A phenylalanine on a loop, with an isoleucine beside it, is the landmark of this site on a CheY-like chemotaxis protein from Paraburkholderia. The site also takes in a proline-bearing loop and a helix lined with serines and leucines. The binder is a 71-residue minibinder that meets this surface with two helices.

Target sequence: MTQRPPHEDEGQFALWRLKSPTSAVDSQSMVVAHAEVSVGESMALLLRLKGFVAVATSTMENLELMLEHWKPRVLLIDTRLCHADDFRFVRQAAGDAAFDGVLIVAMTNIFPEETARDIRQIGFDGLCRKPCPVWKLAEAL

Starting binder: SLSEDLEALIKLFEKYEEKFQKIMEKAEDTDDEEEMEEIEKEYDKLWDEYEEELKKLLKEIRRRHRRRASQ

A model of the two together, with the target as the first chain:
Amino acid sequence: MTQRPPHEDEGQFALWRLKSPTSAVDSQSMVVAHAEVSVGESMALLLRLKGFVAVATSTMENLELMLEHWKPRVLLIDTRLCHADDFRFVRQAAGDAAFDGVLIVAMTNIFPEETARDIRQIGFDGLCRKPCPVWKLAEAL
Amino acid sequence: SLSEDLEALIKLFEKYEEKFQKIMEKAEDTDDEEEMEEIEKEYDKLWDEYEEELKKLLKEIRRRHRRRASQ
Repeated sequence: MTQRPPHEDEGQFALWRLKSPTSAVDSQSMVVAHAEVSVGESMALLLRLKGFVAVATSTMENLELMLEHWKPRVLLIDTRLCHADDFRFVRQAAGDAAFDGVLIVAMTNIFPEETARDIRQIGFDGLCRKPCPVWKLAEAL
Repeated sequence: SLSEDLEALIKLFEKYEEKFQKIMEKAEDTDDEEEMEEIEKEYDKLWDEYEEELKKLLKEIRRRHRRRASQ
């Protein structure tokens, strides 16, 4: 098997787990959880200007409160928000049927602490390397 | 206008995406550890610049929205 360098054409995004939307998810919605507030807000604004229902948050605590009664189609999470408790939320969500229709995507920098294998094993459905062109990702779905 | 805000955000992103792409090309072209460390510093610096520009642009967009709402 020929390996490709991890930051070539796949440096934008990769999805390794295909999920069909369920009736429990809002198919037009996306959530961006990003450590840098201005970056997350710019991503959500871009998505809203493209016609999606999109919000941003900068902590896992706020993200989890948001998700108690509402599930987005796509959940983009900056991996820096997950280091403190070893990705507890994502590990739990990966085994939770309530998230079966939710694409959980890691946002990583070009030189991440976690390998792509680590990200997959944690339970993410894909990754996007920062800076992530979220409007292009949303159009591809 | 909202279309002006969209254009400005995408234009700023594309400006920095091009610069990040050049950094990625440098990283693909080298196996030298010292050069890789320098490239990582260049990446971090570029990211800080991008975030600062985003902060400025978001403030400007918010001010335009407040002015329209108060008319």

Nothing here has been assayed: the structures and all effects on binding are a model's predictions. Each variant is compared with the template, meaning the best design so far. Swaps are always in the binder, and target residues are identified as such.

How does the starting design respond to E51L and R62I, both in helix 2?

Prediction: The variant ranks lower. In the template, E51 lies against target V39 and the like-charged E36, while R62 only grazes target E41. Leucine would remove the repulsion, but the variant has no reliable bound structure, and neither swap can be blamed alone.

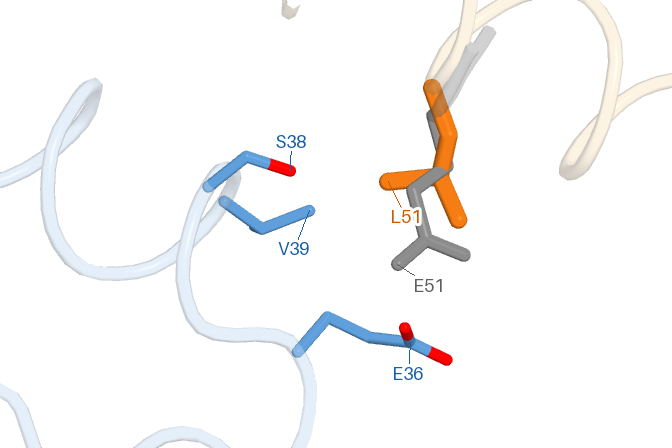
E51L beside target E36, S38 and V39, with the old side chain gray, the new one orange and target residues blue. Only one of the repeated predictions is pictured each time, with dashes for its possible hydrogen bonds; a bond that most other predictions lack is treated as absent in the text.

What follows from pairing E40D with L58F in helix 2?

Prediction: The pair is predicted to weaken binding greatly. E40 normally rests on target F111, and L58 on target S38 and S42. Aspartate may fall short, or phenylalanine may crowd the serines, but the modelled complex is too uncertain to tell.

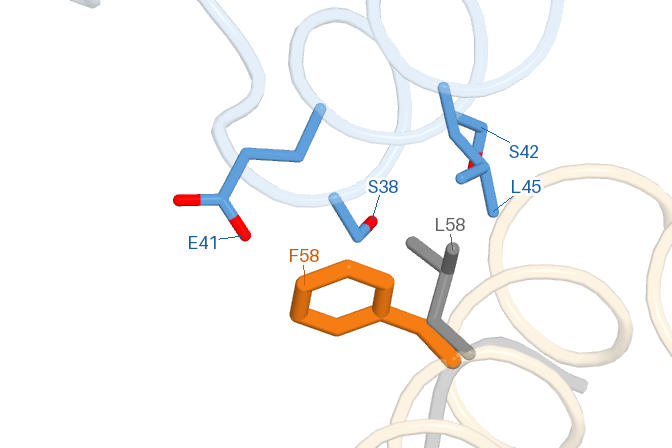
L58F with target S38, E41, S42 and L45.

What does Y43H, in helix 2, do on its own?

Prediction: It ranks far lower. Y43 covers target N109, I110 and F111, and with histidine the binder has no dependable placement. In this template, the smaller, more polar ring may give that loop too little support.

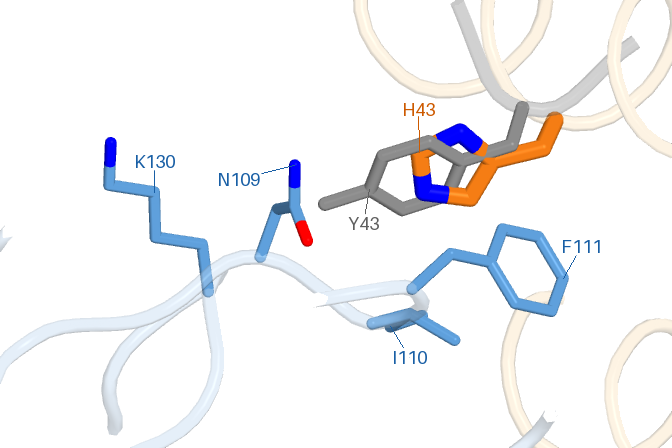
Y43H near target N109, I110, F111 and K130.

How does F20L in helix 1 fare?

Prediction: Binding is expected to weaken sharply. F20 sits on target P131, and aromatic faces often pair well with proline rings. Leucine's shape may fit less well there, though no trustworthy structure emerges to show it.

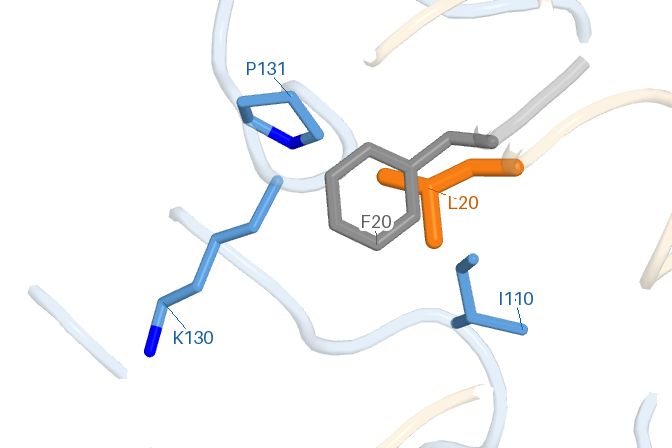
F20L alongside target I110, K130 and P131.

Where does the single swap L58Y rank?

Prediction: Far below the template. Leucine fits against target S38 and S42, whereas the tyrosine variant cannot be placed with confidence. Small serines let helices approach closely, so a large ring plausibly lacks room.

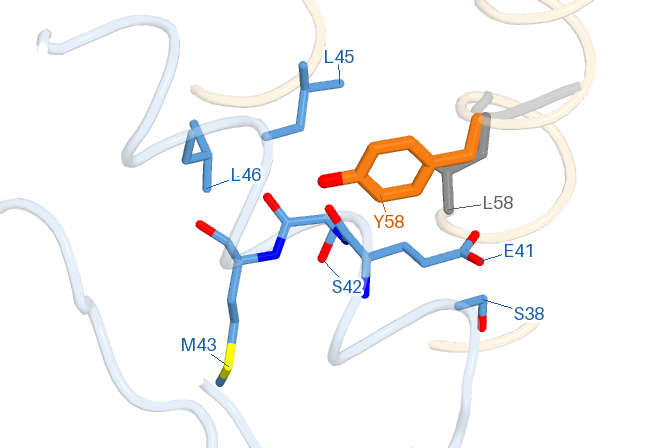
L58Y laid onto the earlier design's pose, with target S38, S42, L45 and nearby residues.

What is the effect of Y43F, which removes just a hydroxyl?

Prediction: This swap is predicted to weaken binding substantially. The template's tyrosine lies over target N109, I110 and F111 with no evident hydrogen bond to them, and the variant's position is unresolved. The contacts do not explain so large a drop.

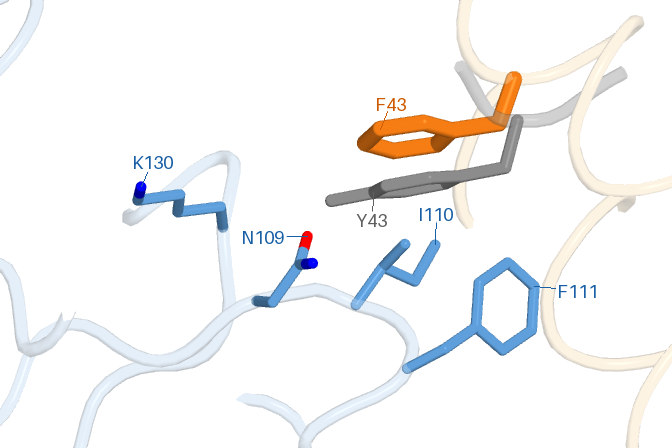
Y43F with target N109, I110, F111 and K130.

What about E28M in helix 1 together with L58N?

Prediction: The combination ranks lower. E28 starts out against target H7, and L58 against target S38 and S42. With no convincing model of the new complex, the effects of losing a charge and of replacing a hydrophobic side chain cannot be separated.

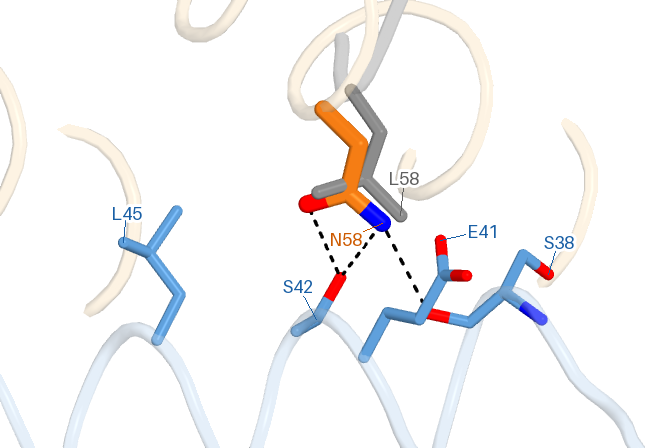
L58N beside target S38, E41, S42 and L45.

How does E51V alone compare with the template?

Prediction: It ranks higher and becomes the template. V51 only brushes target E36, S38 and V39, and binder L6 gains a contact with target K50. Relief of the repulsion with target E36 is a likely reason. E51L removes the same charge, so its variant may suffer from leucine's larger size or from R62I.

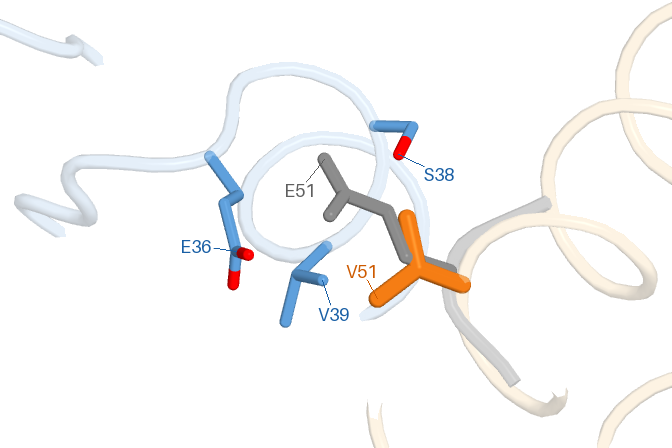
E51V near target E36, S38 and V39.

With V51 in place, what does L9T in helix 1 do?

Prediction: Modelled binding is much weaker. L9 nestles against target L45 and L46, and the threonine variant finds no well-defined position. A short, polar side chain is probably a poor partner for these leucines.

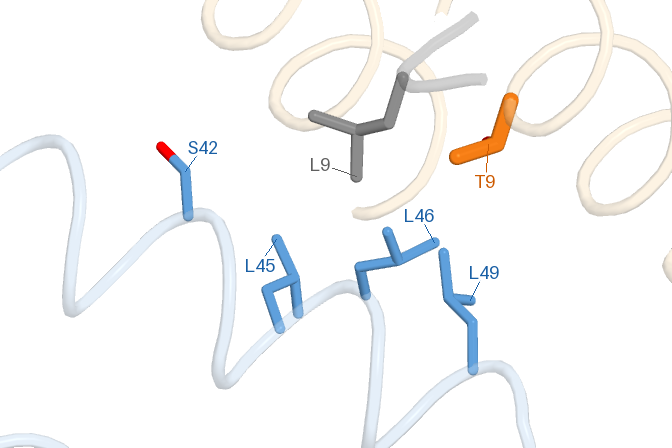
L9T with target S42, L45, L46 and L49.

How does Y43H fare when the template carries V51?

Prediction: This time it ranks higher, and it is kept. H43 holds on to target I110 and F111 while giving up N109, and binder Y50 now reaches target P131. Only E51V distinguishes this from the earlier attempt, so the swap's value depends on its background. The contacts leave the cause open, though the helix may seat differently.

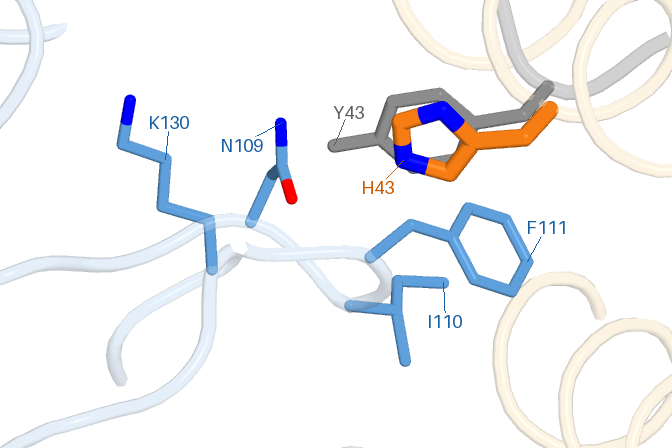
Y43H alongside target N109, I110, F111 and K130.

What happens with W47F, in the middle of helix 2?

Prediction: The variant ranks far lower. W47 hydrogen-bonds to target E36 and lies against target E36, V39, K130 and P131. Phenylalanine merely skims target V39, although binder V51 now meets target E36. Tryptophan's breadth and its ring NH both seem to matter in bridging this part of the site.

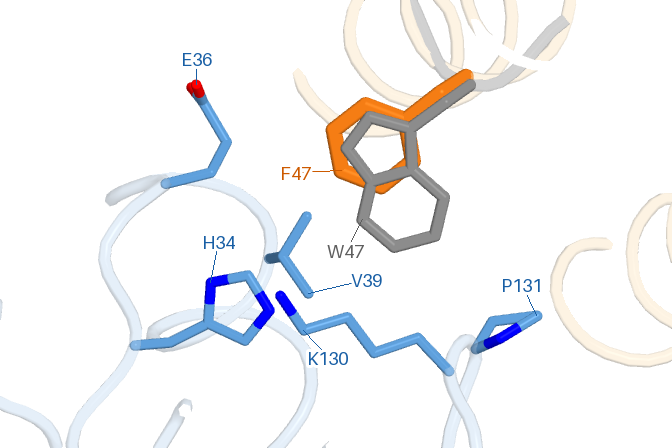
W47F among target H34, E36, V39, K130 and P131.

And W47Y combined with Y50Q, a helical turn away?

Prediction: Together they are predicted to weaken binding severely. Both original residues touch target P131, and the variant has no credible docked arrangement. Tyrosine can donate a hydrogen bond but may not match tryptophan's geometry, and losing the Y50 ring could also contribute.

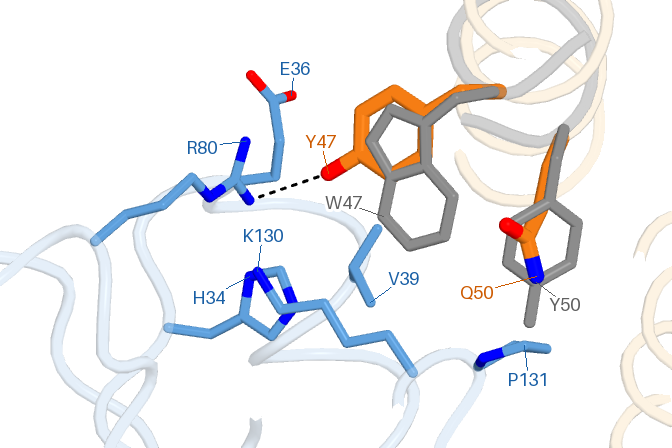
W47Y and Y50Q with target E36, V39, K130, P131 and neighbours.

What does L58N do without a partner swap?

Prediction: It ranks lower. Where leucine simply leans on the serines, N58 hydrogen-bonds to target S42 and the backbone of target S38, and binder E14 picks up target W135. However, W47 loses its hydrogen bond to target E36 and its contact with target P131, and I10 leaves target L46. The new polar bonds apparently fail to repay those losses.

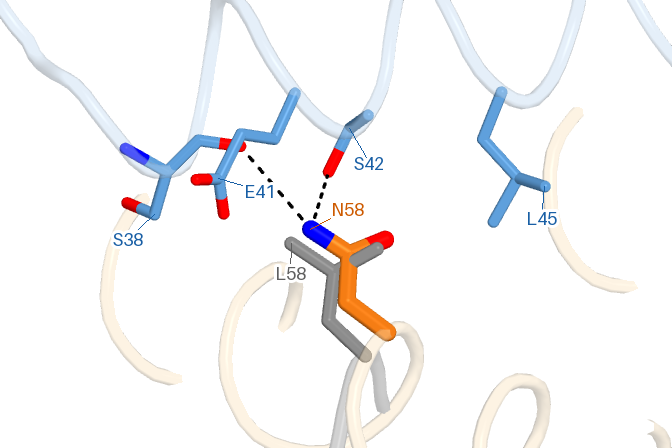
L58N near target S38, E41, S42 and L45.

How do V51I and I61F, both in helix 2, change the ranking?

Prediction: The design falls a long way. I51 presses on target E36, which valine hardly reaches, and F61 keeps the contact with target L45. Binder F13 trades target P133 for L46 and I39 gains target F111, but L6 loses target K50, and W47 its hydrogen bond to target E36. Added bulk at either position may shift the binder.

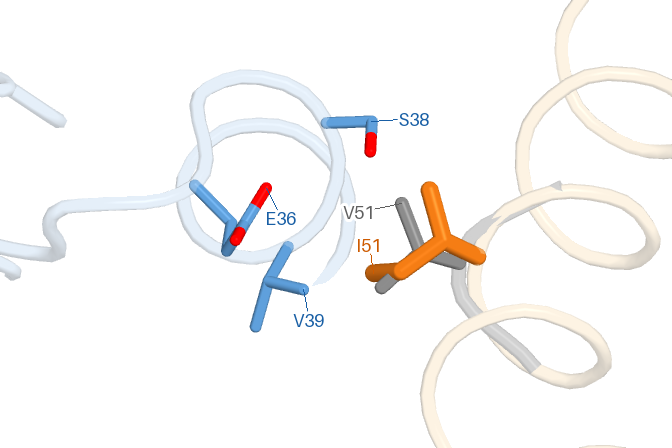
V51I beside target E36, S38 and V39.

What comes of F20I with M24K in helix 1?

Prediction: The pair is predicted to strengthen binding, and both swaps join the template. I20 retains target P131 and adds target I110. M24 has only glancing contact with target I110 and R129, whereas K24 lies along target E8 and hydrogen-bonds to the backbone of target E10. Binder Y50 lets go of target P131. Lysine plausibly suits this acidic stretch, and isoleucine may fit where leucine does not, but neither swap is tested alone.

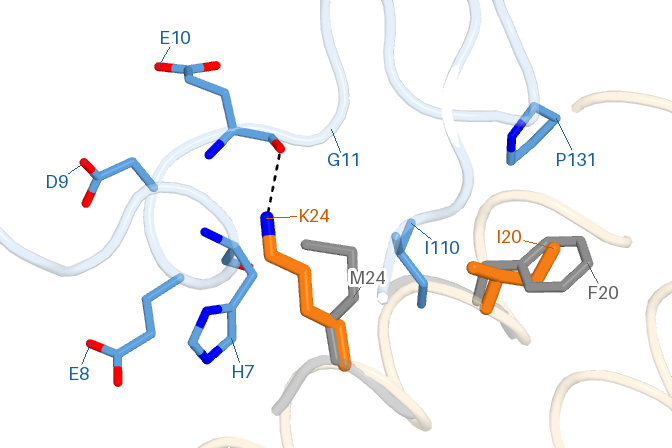
F20I and M24K with target residues including E8, E10, I110 and P131.

How does the template take Q21D in helix 1 and E40K in helix 2?

Prediction: The ranking is about level, and the template stays. Position 21 has no lasting contact with the target in either form. K40 rests on target F111 as glutamate does, suggesting that this contact uses the side chain's carbon stem more than its charge.

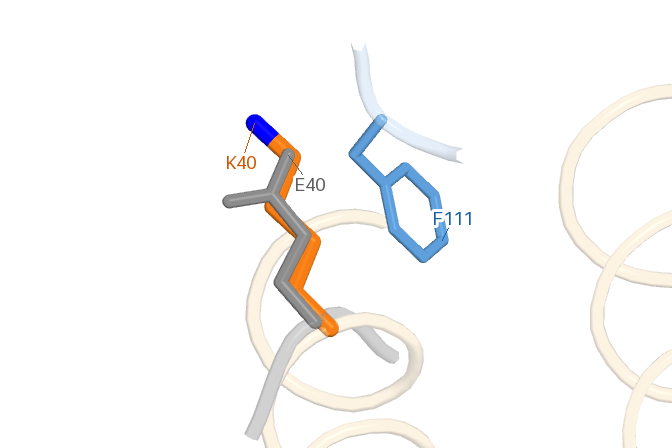
E40K next to target F111.

What is the result of H43E?

Prediction: Binding is expected to weaken. E43 still touches target I110 and F111, but W47 loses its hydrogen bond to target E36, and K24 comes near the like-charged target R129. These changes seem to outweigh new contacts of Y16 with target P131 and K24 with target I110, as well as relief of the repulsion between D48 and target E36.

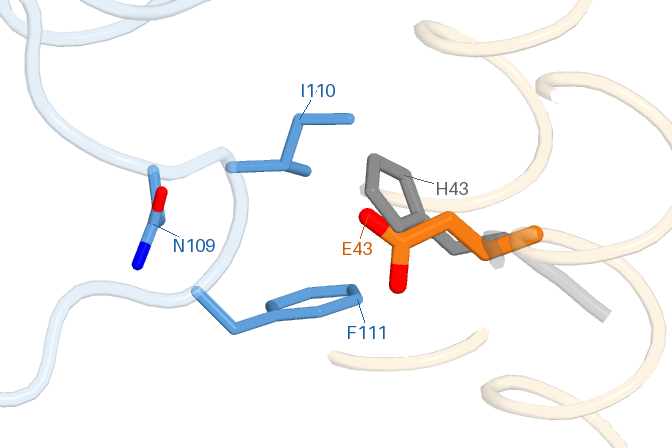
H43E with target N109, I110 and F111.

What does the charge reversal E33K, early in helix 2, do?

Prediction: Computed binding is essentially unchanged, and the swap is not kept. Neither side chain makes steady contact with the target, which probably explains the indifference.

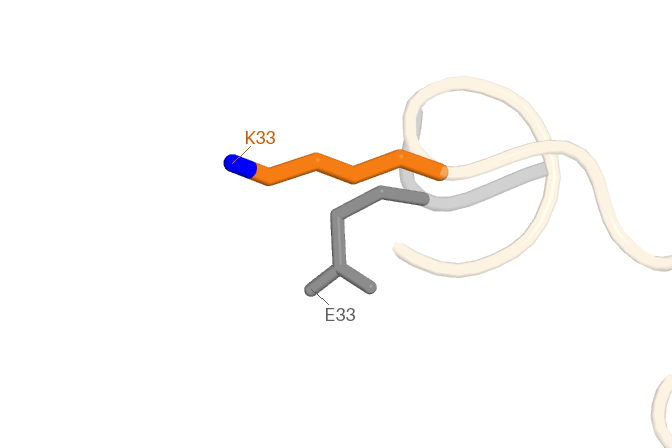
E33K, with no target residue close enough to be drawn.

How does E17Y in helix 1 fare alongside V51H?

Prediction: The variant ranks much lower. In the template, E17 just grazes target P131, and V51 sits lightly by target E36, S38 and V39. Either new ring might crowd the interface, but the complex is too poorly defined to say which.

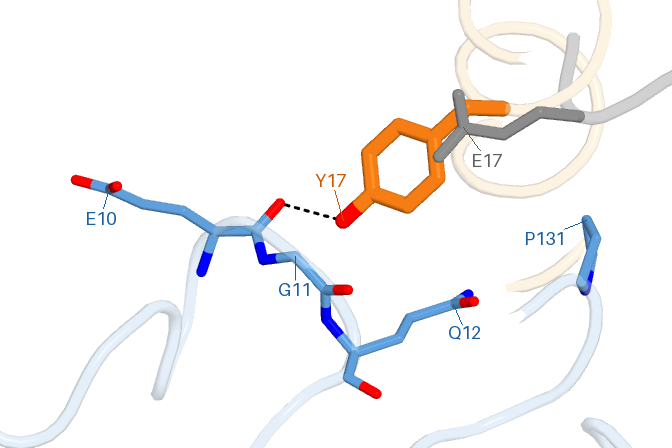
E17Y near target E10, G11, Q12 and P131.

The best design overall carries F20I, M24K, Y43H and E51V. It ranks far higher than the start, and its interface is predicted with confidence.

Final binder: SLSEDLEALIKLFEKYEEKIQKIKEKAEDTDDEEEMEEIEKEHDKLWDEYVEELKKLLKEIRRRHRRRASQ

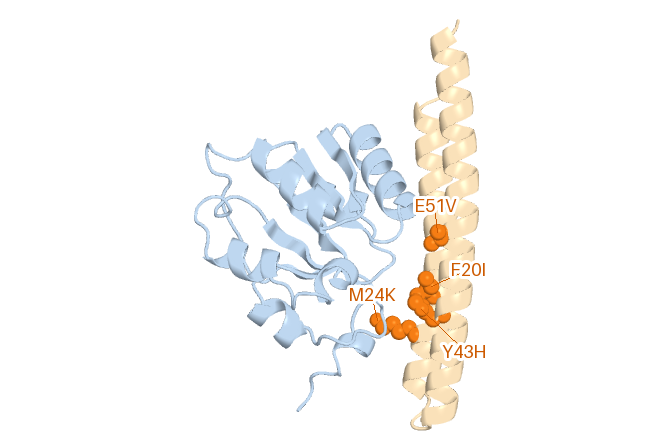
The whole final complex, with the target pale blue, the binder pale orange and side chains that differ from the start as orange spheres.

The predictions favor a binder centred on tryptophan at 47, which hydrogen-bonds to target E36 and spans target V39, K130 and P131. They also favor leucine at 9 against target L45 and L46, and leucine at 58 against target S38 and S42. Binder L2 and L6 on target L49, F13 on target P131 to P133 and W135, and L54 on target V39 and S42 extend this hydrophobic surface, although no variant tests them.

Around that core, the preferred choices are a small, uncharged valine at 51 near target E36 and, once that valine is present, histidine at 43 against target I110 and F111. Isoleucine at 20 and lysine at 24 are favored as a pair, the first on target I110 and P131 and the second by target E8 and E10. Positions 21, 33 and 40 appear to tolerate changes in charge.

The predictions argue against smaller rings at 47, threonine at 9, aromatic or polar replacements at 58, and glutamate at 43 or 51. F20L and Y43F are also disfavored on the starting design. Larger replacements for valine at 51 deserve caution, though they appear only alongside other swaps. A new contact is best judged by what happens across the whole interface, especially around W47.